The target is an NADP-binding domain protein of the 6-phosphogluconate dehydrogenase type, from an unclassified Vulcanisaeta. The site comprises a strand edge, an adjoining nonpolar surface of helix and sheet, and a loop.

Target sequence: MKFCIVGLGRMGRGIAVNLLGRGHVVYGYDVNKSVYQSLTNLGLRALNDASECPTDVDYVILALPTGNEVIDVLKQLHTKSTILDTTTMGIEELNEVLNTVNREGLNYLTVRLEGGPKQAE

Starting minibinder, 71 residues: MKLLEEVKMDSDFDDPFDALLKVIEIAEEFDLKRVAVVDVTPDKIKIRGREDDNEYVIILRDGRLRKYRLN

The predicted pose of the binder on its target:
Amino acid sequence: MKFCIVGLGRMGRGIAVNLLGRGHVVYGYDVNKSVYQSLTNLGLRALNDASECPTDVDYVILALPTGNEVIDVLKQLHTKSTILDTTTMGIEELNEVLNTVNREGLNYLTVRLEGGPKQAE
Amino acid sequence: MKLLEEVKMDSDFDDPFDALLKVIEIAEEFDLKRVAVVDVTPDKIKIRGREDDNEYVIILRDGRLRKYRLN
């Protein structure tokens, strides 16, 4: 399968490493380009911004620090792919994210994973 | 709550990342495209969402994937 990961902090890196290790095609973006070196050595296809997520990916995965960053990314994505958002958010943040999702007509699942970033690696 | 669909699906996963792959498998099975909330615990994956005016719950547990309508 093909994936586009936006956010390459501890959770996003762990997801990327796992998908790459299983032989999937993985595109990734983070504002902090310093994370790219180790991930491209594993096969990550680094992007210059979130809008460059290929339209033919099977899933877009978000792993971002806050709901505001999720909203900013959602406004850049013009995708019909299902978005899996692993960002930890409070209820007020999630409601704001859901308003954006509905306005943009996006396919979106918020995923609450037990175990945090170490488990994702 | 009314059972709509039931299929066999391996409900074992070793870590939260394997659980994310299982969420993907469930999304493929039911062609989930609209807004949903997914809760992952060690023993089950629960998805709550809305289709049209109806709420649904999908539960993967004990080797079975079940979809329910809540109303």

All structures and binding outcomes here are computed predictions, and experiments might disagree.

The starting minibinder is the first working design. Its Leu20 rests on target Ile15 and Leu84, and its Thr41 grazes target Glu114. Would Leu20→Tyr + Thr41→Ile bind less well?

Yes, less well, by prediction. The tyrosine reaches target Met11, Ile15, Thr86, Val111 and Leu113, and the isoleucine meets Glu114. Added contacts don't explain the loss, though burying a hydroxyl may be costly.

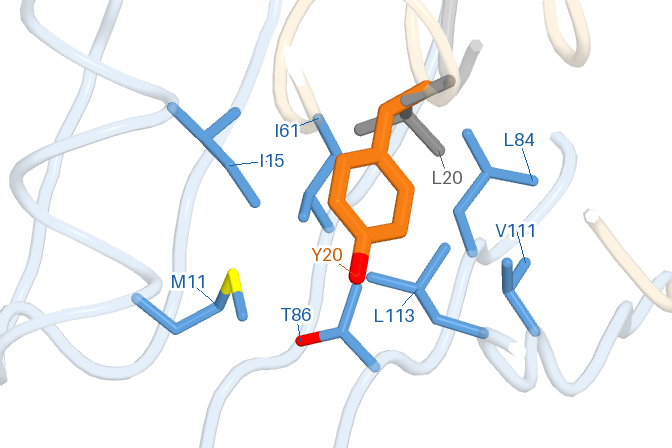
Leu20→Tyr, old side chain gray and new orange, with target residues including Ile15 and Val111 in blue. Dashes in these pictures mark polar contacts in a single prediction; the text follows the consensus of the predictions, so the two can differ.

Binder Phe17 lies against target Ile15 and Asn18, while binder Glu28 hydrogen-bonds to target Tyr59. Should Phe17→His + Glu28→Tyr be considered a downgrade?

Yes, a predicted downgrade. Histidine keeps both neighbors and bonds to the Ile15 backbone, but the new tyrosine only brushes Tyr59. The lost hydrogen bond or the more polar ring at 17 could be responsible.

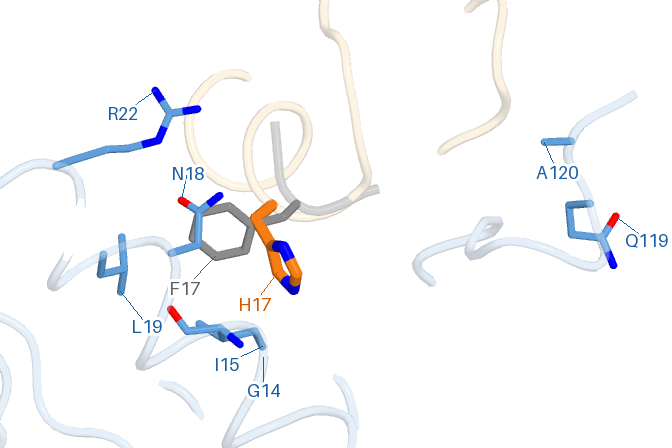
Phe17→His beside target Gly14, Ile15 and Asn18.

Binder Leu21 leans on target Arg22, and binder Arg64 has no lasting contact. Is Leu21→Met + Arg64→Lys bad news for binding?

Neither good nor bad, as modelled, so the working design stays. Methionine moves to target Leu19, apparently an even trade, and lysine stays unengaged.

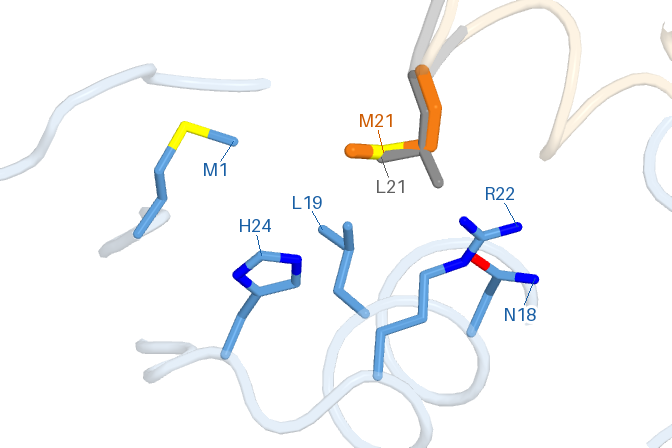
Leu21→Met near target Leu19 and Arg22.

Binder Leu21 meets target Arg22, binder Ile24 covers target Phe3, Tyr59 and Leu84, and binder Thr41 skims target Glu114. How does Leu21→Phe + Ile24→Leu + Thr41→Gln look?

Poor; computed binding deteriorates. Phenylalanine adds target Asn18 and Leu19, leucine keeps the same partners, and glutamine finds none. Binder Val38 loses target Leu109, and binder Asp39 its salt bridge to target Arg112, suggesting a less well seated strand.

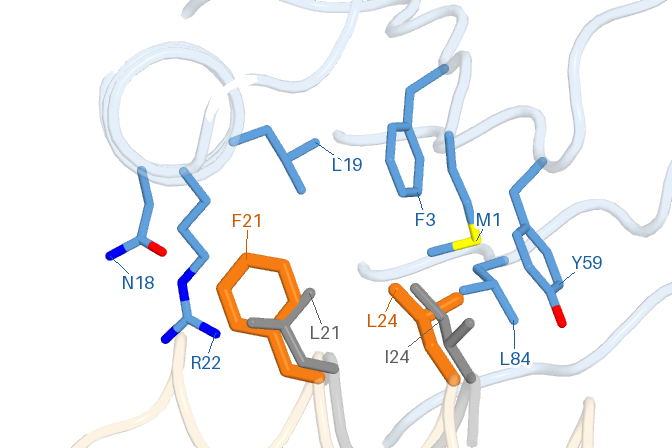
Leu21→Phe + Ile24→Leu with target Phe3, Leu19, Arg22 and Tyr59.

On the binder strand that pairs with the target's edge, Val35 lightly touches target Val101 and its surroundings, and Val37 contacts target Thr110. Might Val35→Ile + Val37→Ile make a weaker binder?

Stronger, in fact, by prediction, and this becomes the working design. Binder Ile35 settles against Val101, while Ile37 keeps Thr110. Isoleucine probably fills more space while preserving the branching that strands favor.

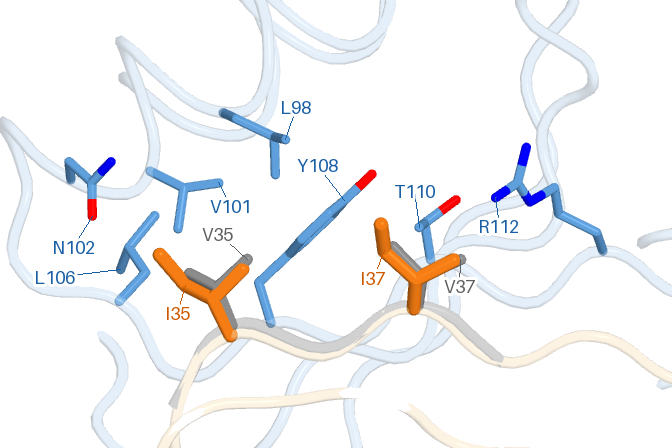
Val35→Ile + Val37→Ile facing target Val101 and Thr110.

Binder Asp18 forms a salt bridge with target Arg22, and binder Arg34 hydrogen-bonds to the backbone of target Leu106. Would Asp18→Tyr + Arg34→Leu bind less well?

Yes, far less well in the model. Tyrosine merely grazes Arg22, and leucine skims target Tyr108 and Leu109. Polar interactions seem to be surrendered for little packing.

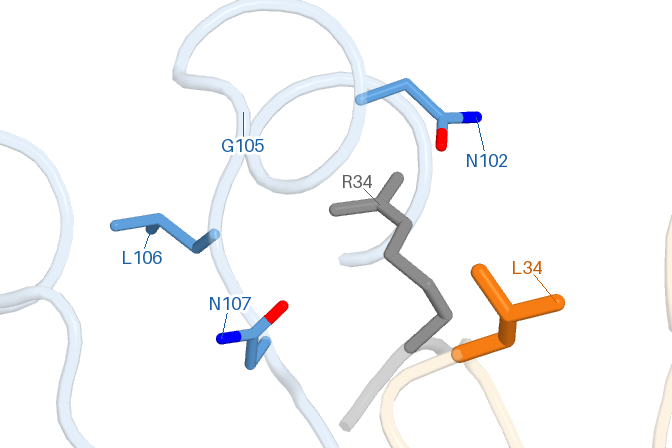
Arg34→Leu near target Leu106 and Asn107.

Binder Phe17 touches target Met11, Gly14, Ile15 and Asn18; binder Ile35 meets target Val101; and binder Ala36 pairs backbones with target Tyr108 and Thr110. Should Phe17→Tyr + Ile35→Leu + Ala36→Asp count as a downgrade?

Yes, a computed downgrade. Tyrosine loses Met11, leucine shifts to target Tyr108 and Leu109, and aspartate loses alanine's backbone bonds. Aspartate, a poor strand former, may disturb the pairing, though its effect isn't isolated.

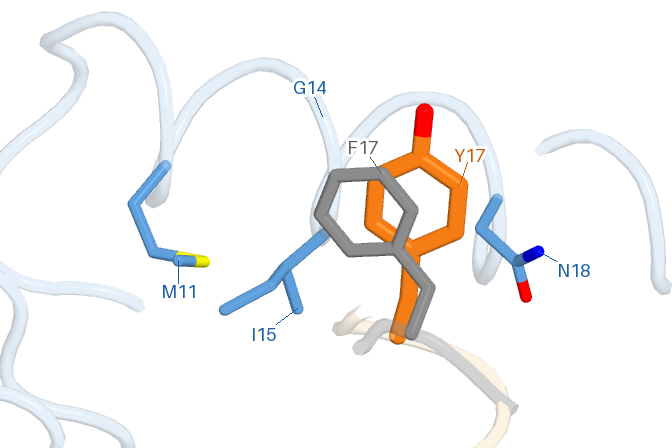
Phe17→Tyr with target Met11, Gly14, Ile15 and Asn18.

Binder Asp15 has no stable partner, while binder Ala36 bonds to target Tyr108 and Thr110. May I ask whether Asp15→Thr + Ala36→Lys is bad news?

No, it's good news for predicted binding, and both edits are kept. Lysine retains the backbone bonds and lies against target Leu109, while binder Arg34 gains backbone bonds to target Asn107 and Tyr108. Threonine stays unengaged. Longer strand pairing may explain the gain.

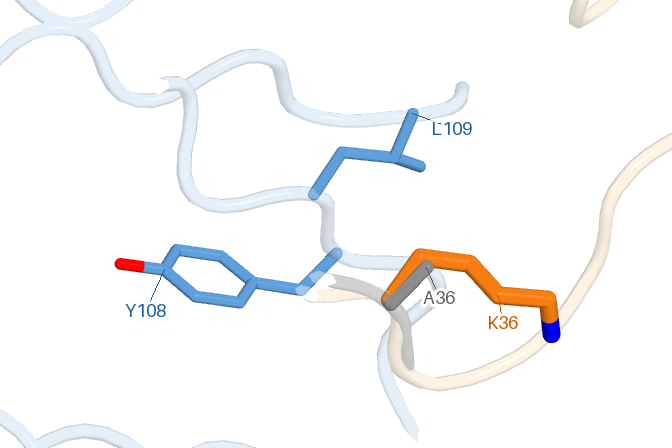
Ala36→Lys beside target Tyr108 and Leu109.

In the binder's helix, Pro16 hardly reaches target Leu113, and Ile24 sits on target Phe3, Tyr59 and Leu84. How does Pro16→Val + Ile24→Met look?

Promising: modelled binding improves, giving a new working design. Methionine keeps those partners. Valine nestles among target Met11, Leu113, Pro117, Gln119 and Ala120 and bonds to the backbone of target Lys118. Replacing proline frees a backbone NH, which may help engage this loop.

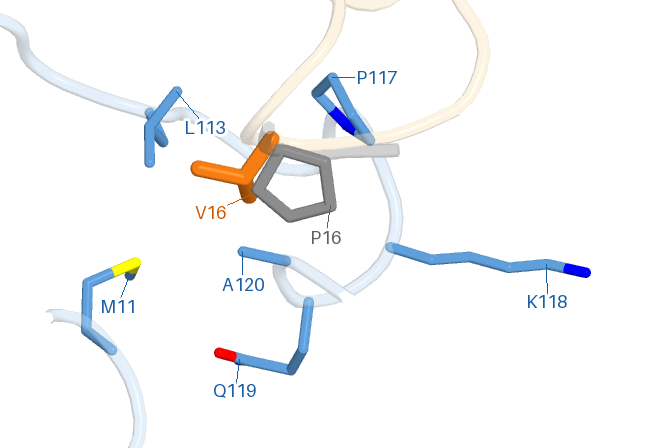
Pro16→Val among target Met11, Leu113, Pro117 and Lys118.

Binder Asp14 shares a backbone bond with target Lys118, and binder Met24 occupies the patch around target Phe3. Would Asp14→Ala + Met24→Phe make a weaker binder?

Yes, a far weaker one is predicted. Phenylalanine adds target Ile61, but binder positions 14 and 16 lose their bonds to Lys118. The rigid ring may fit less comfortably than methionine, or alanine may loosen the loop.

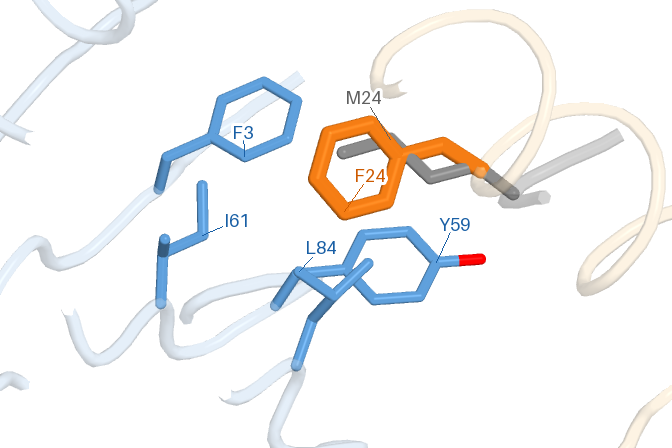
Met24→Phe against target Phe3, Tyr59, Ile61 and Leu84.

Binder Glu28 hydrogen-bonds to target Tyr59, and binder Ile37 rests on target Thr110. Would Glu28→Val + Ile37→Met bind less well?

Yes, far less well by prediction, with no reliable placement from which to read contacts. Valine cannot make glutamate's hydrogen bond, and methionine lacks isoleucine's branching; either could matter.

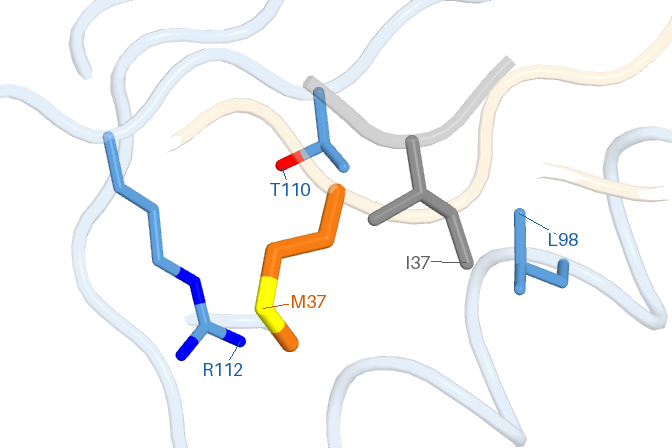
Ile37→Met near target Leu98, Thr110 and Arg112.

Binder Val40 pairs backbones with target Arg112 and Glu114 and touches target Leu113 and Pro117. Binder Pro42 covers target Gly115 and Gly116. Is Val40→Arg + Pro42→Gly a downgrade?

Yes, a large predicted downgrade. The model settles on no trustworthy arrangement. Arginine plausibly suits the nonpolar niche poorly, and glycine may slacken the loop.

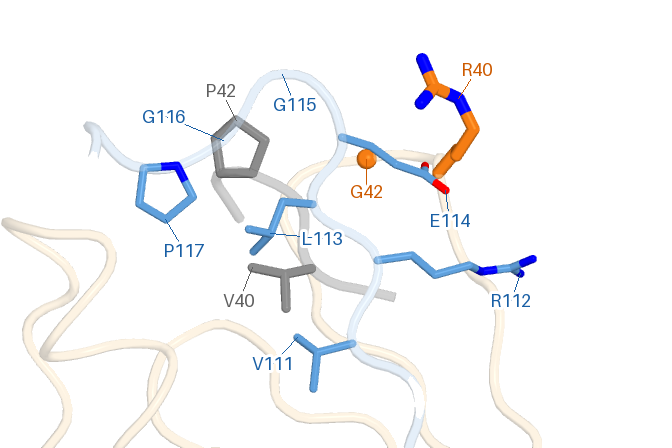
Val40→Arg + Pro42→Gly laid onto the earlier pose, beside target Leu113, Gly115 and Pro117.

Binder Asp14 bonds to target Lys118, binder Arg34 to target Asn102, Asn107 and Tyr108, and binder Lys36 lies on target Leu109 within the strand pairing. Is Asp14→Asn + Arg34→Gly + Lys36→Ala bad news?

No, good news for computed binding, and all three carry forward. Backbone bonds at 34 and 36 survive without the long side chains, while asparagine only brushes Lys118. Binder Met24 gains a backbone bond to target Tyr59, but contacts are mostly lost and don't explain the improvement.

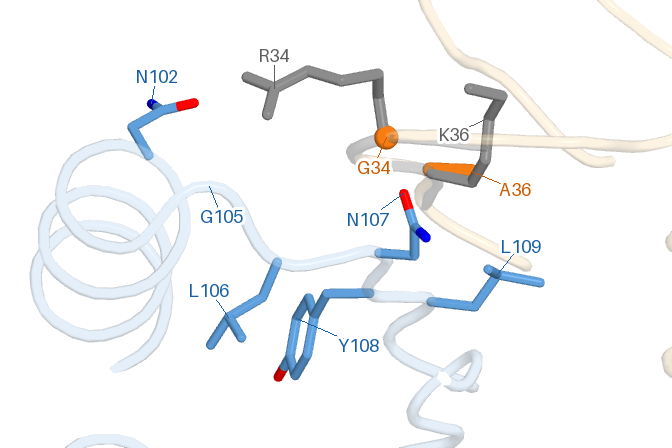
Arg34→Gly + Lys36→Ala along target Asn107, Tyr108 and Leu109.

Binder Val23 skims target Leu84 and Leu109, binder Met24 covers the target's Phe3 patch, binder Gly34 bonds to target Asn107 and Tyr108, and binder Ile37 meets target Thr110 and Arg112. How does Val23→Leu + Met24→Phe + Gly34→Glu + Ile37→Gly look?

Very poor; predicted binding deteriorates sharply. The binder shifts, phenylalanine adds target Met1 and Ile61, and the other edited positions largely disengage. Glycine may destabilize the strand, and Phe24 again accompanies a large loss without being tested alone.

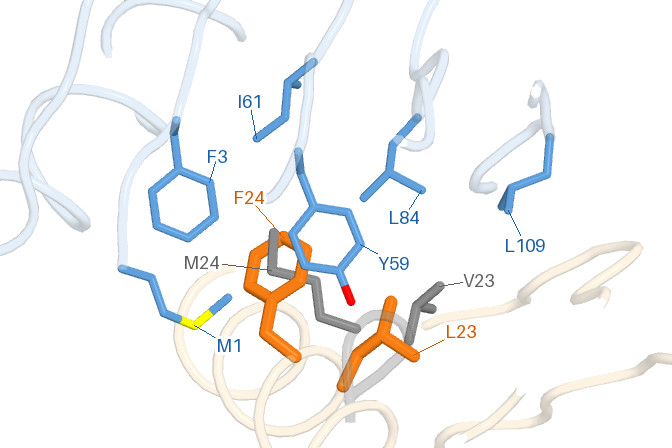
Val23→Leu + Met24→Phe near target Phe3, Tyr59 and Leu84.

Binder Lys8 makes no persistent contact, and binder Pro42 now touches target Lys118. I wonder, does Lys8→Pro + Pro42→Ala make a weaker binder?

Not weaker, just equivalent in the model, so neither edit is kept. Proline stays unengaged and alanine grazes target Gly116, suggesting that the ring at 42 is dispensable.

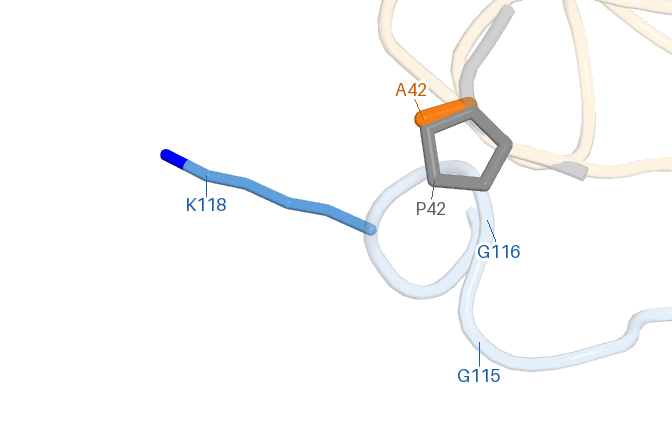
Pro42→Ala beside target Gly115, Gly116 and Lys118.

Binder Val23 only skims target Leu84 and Leu109, as binder Ala27 does target Tyr59 and binder Leu32 target Thr82; binder Lys46 has no regular partner. Would Val23→Ile + Ala27→Val + Leu32→Val + Lys46→Ser bind less well?

No, it is expected to bind better, and the edits are kept. Binder Ile23 reaches target Val111, and binder Val27 presses on Tyr59, while positions 32 and 46 make little or no contact. Modest enlargement probably fills gaps beneath the helix.

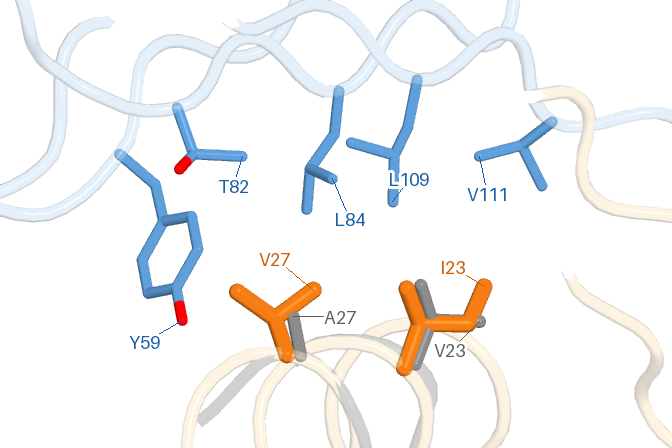
Val23→Ile + Ala27→Val with target Tyr59, Leu84 and Val111.

That design is the best overall, predicted to bind far better than the start: MKLLEEVKMDSDFNTVFDALLKIMEIVEEFDVKGIAIVDVTPDKISIRGREDDNEYVIILRDGRLRKYRLN

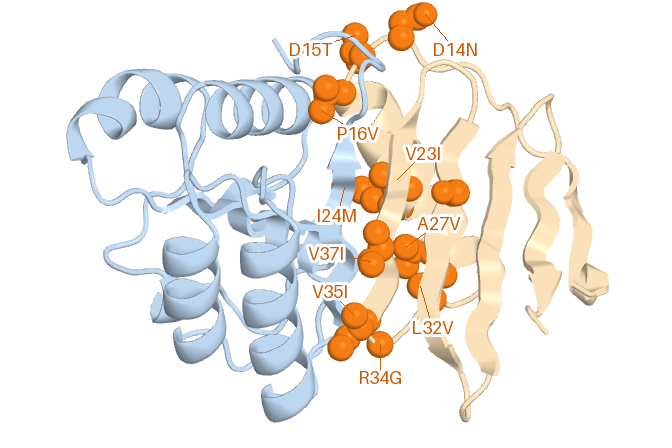
The final complex, target pale blue and binder pale orange, with side chains that differ from the start as orange spheres.

What does this target want from a binder?

The predictions favor backbone pairing through binder positions 34, 36, 38 and 40 along target Asn107 to Glu114. Small residues suffice at 34 and 36, with isoleucines at 35 and 37, valines at 38 and 40, and Asp39 facing target Arg112. On the binder's helix they favor nonpolar Val16, Phe17, Leu20, Ile23, Met24 and Val27, with Glu28 bonding to target Tyr59. Although the evidence comes from combined edits, they discourage tyrosine or histidine at 17, aromatic rings at 20 or 24, losing Glu28, aspartate at 36, methionine or glycine at 37, and arginine at 40.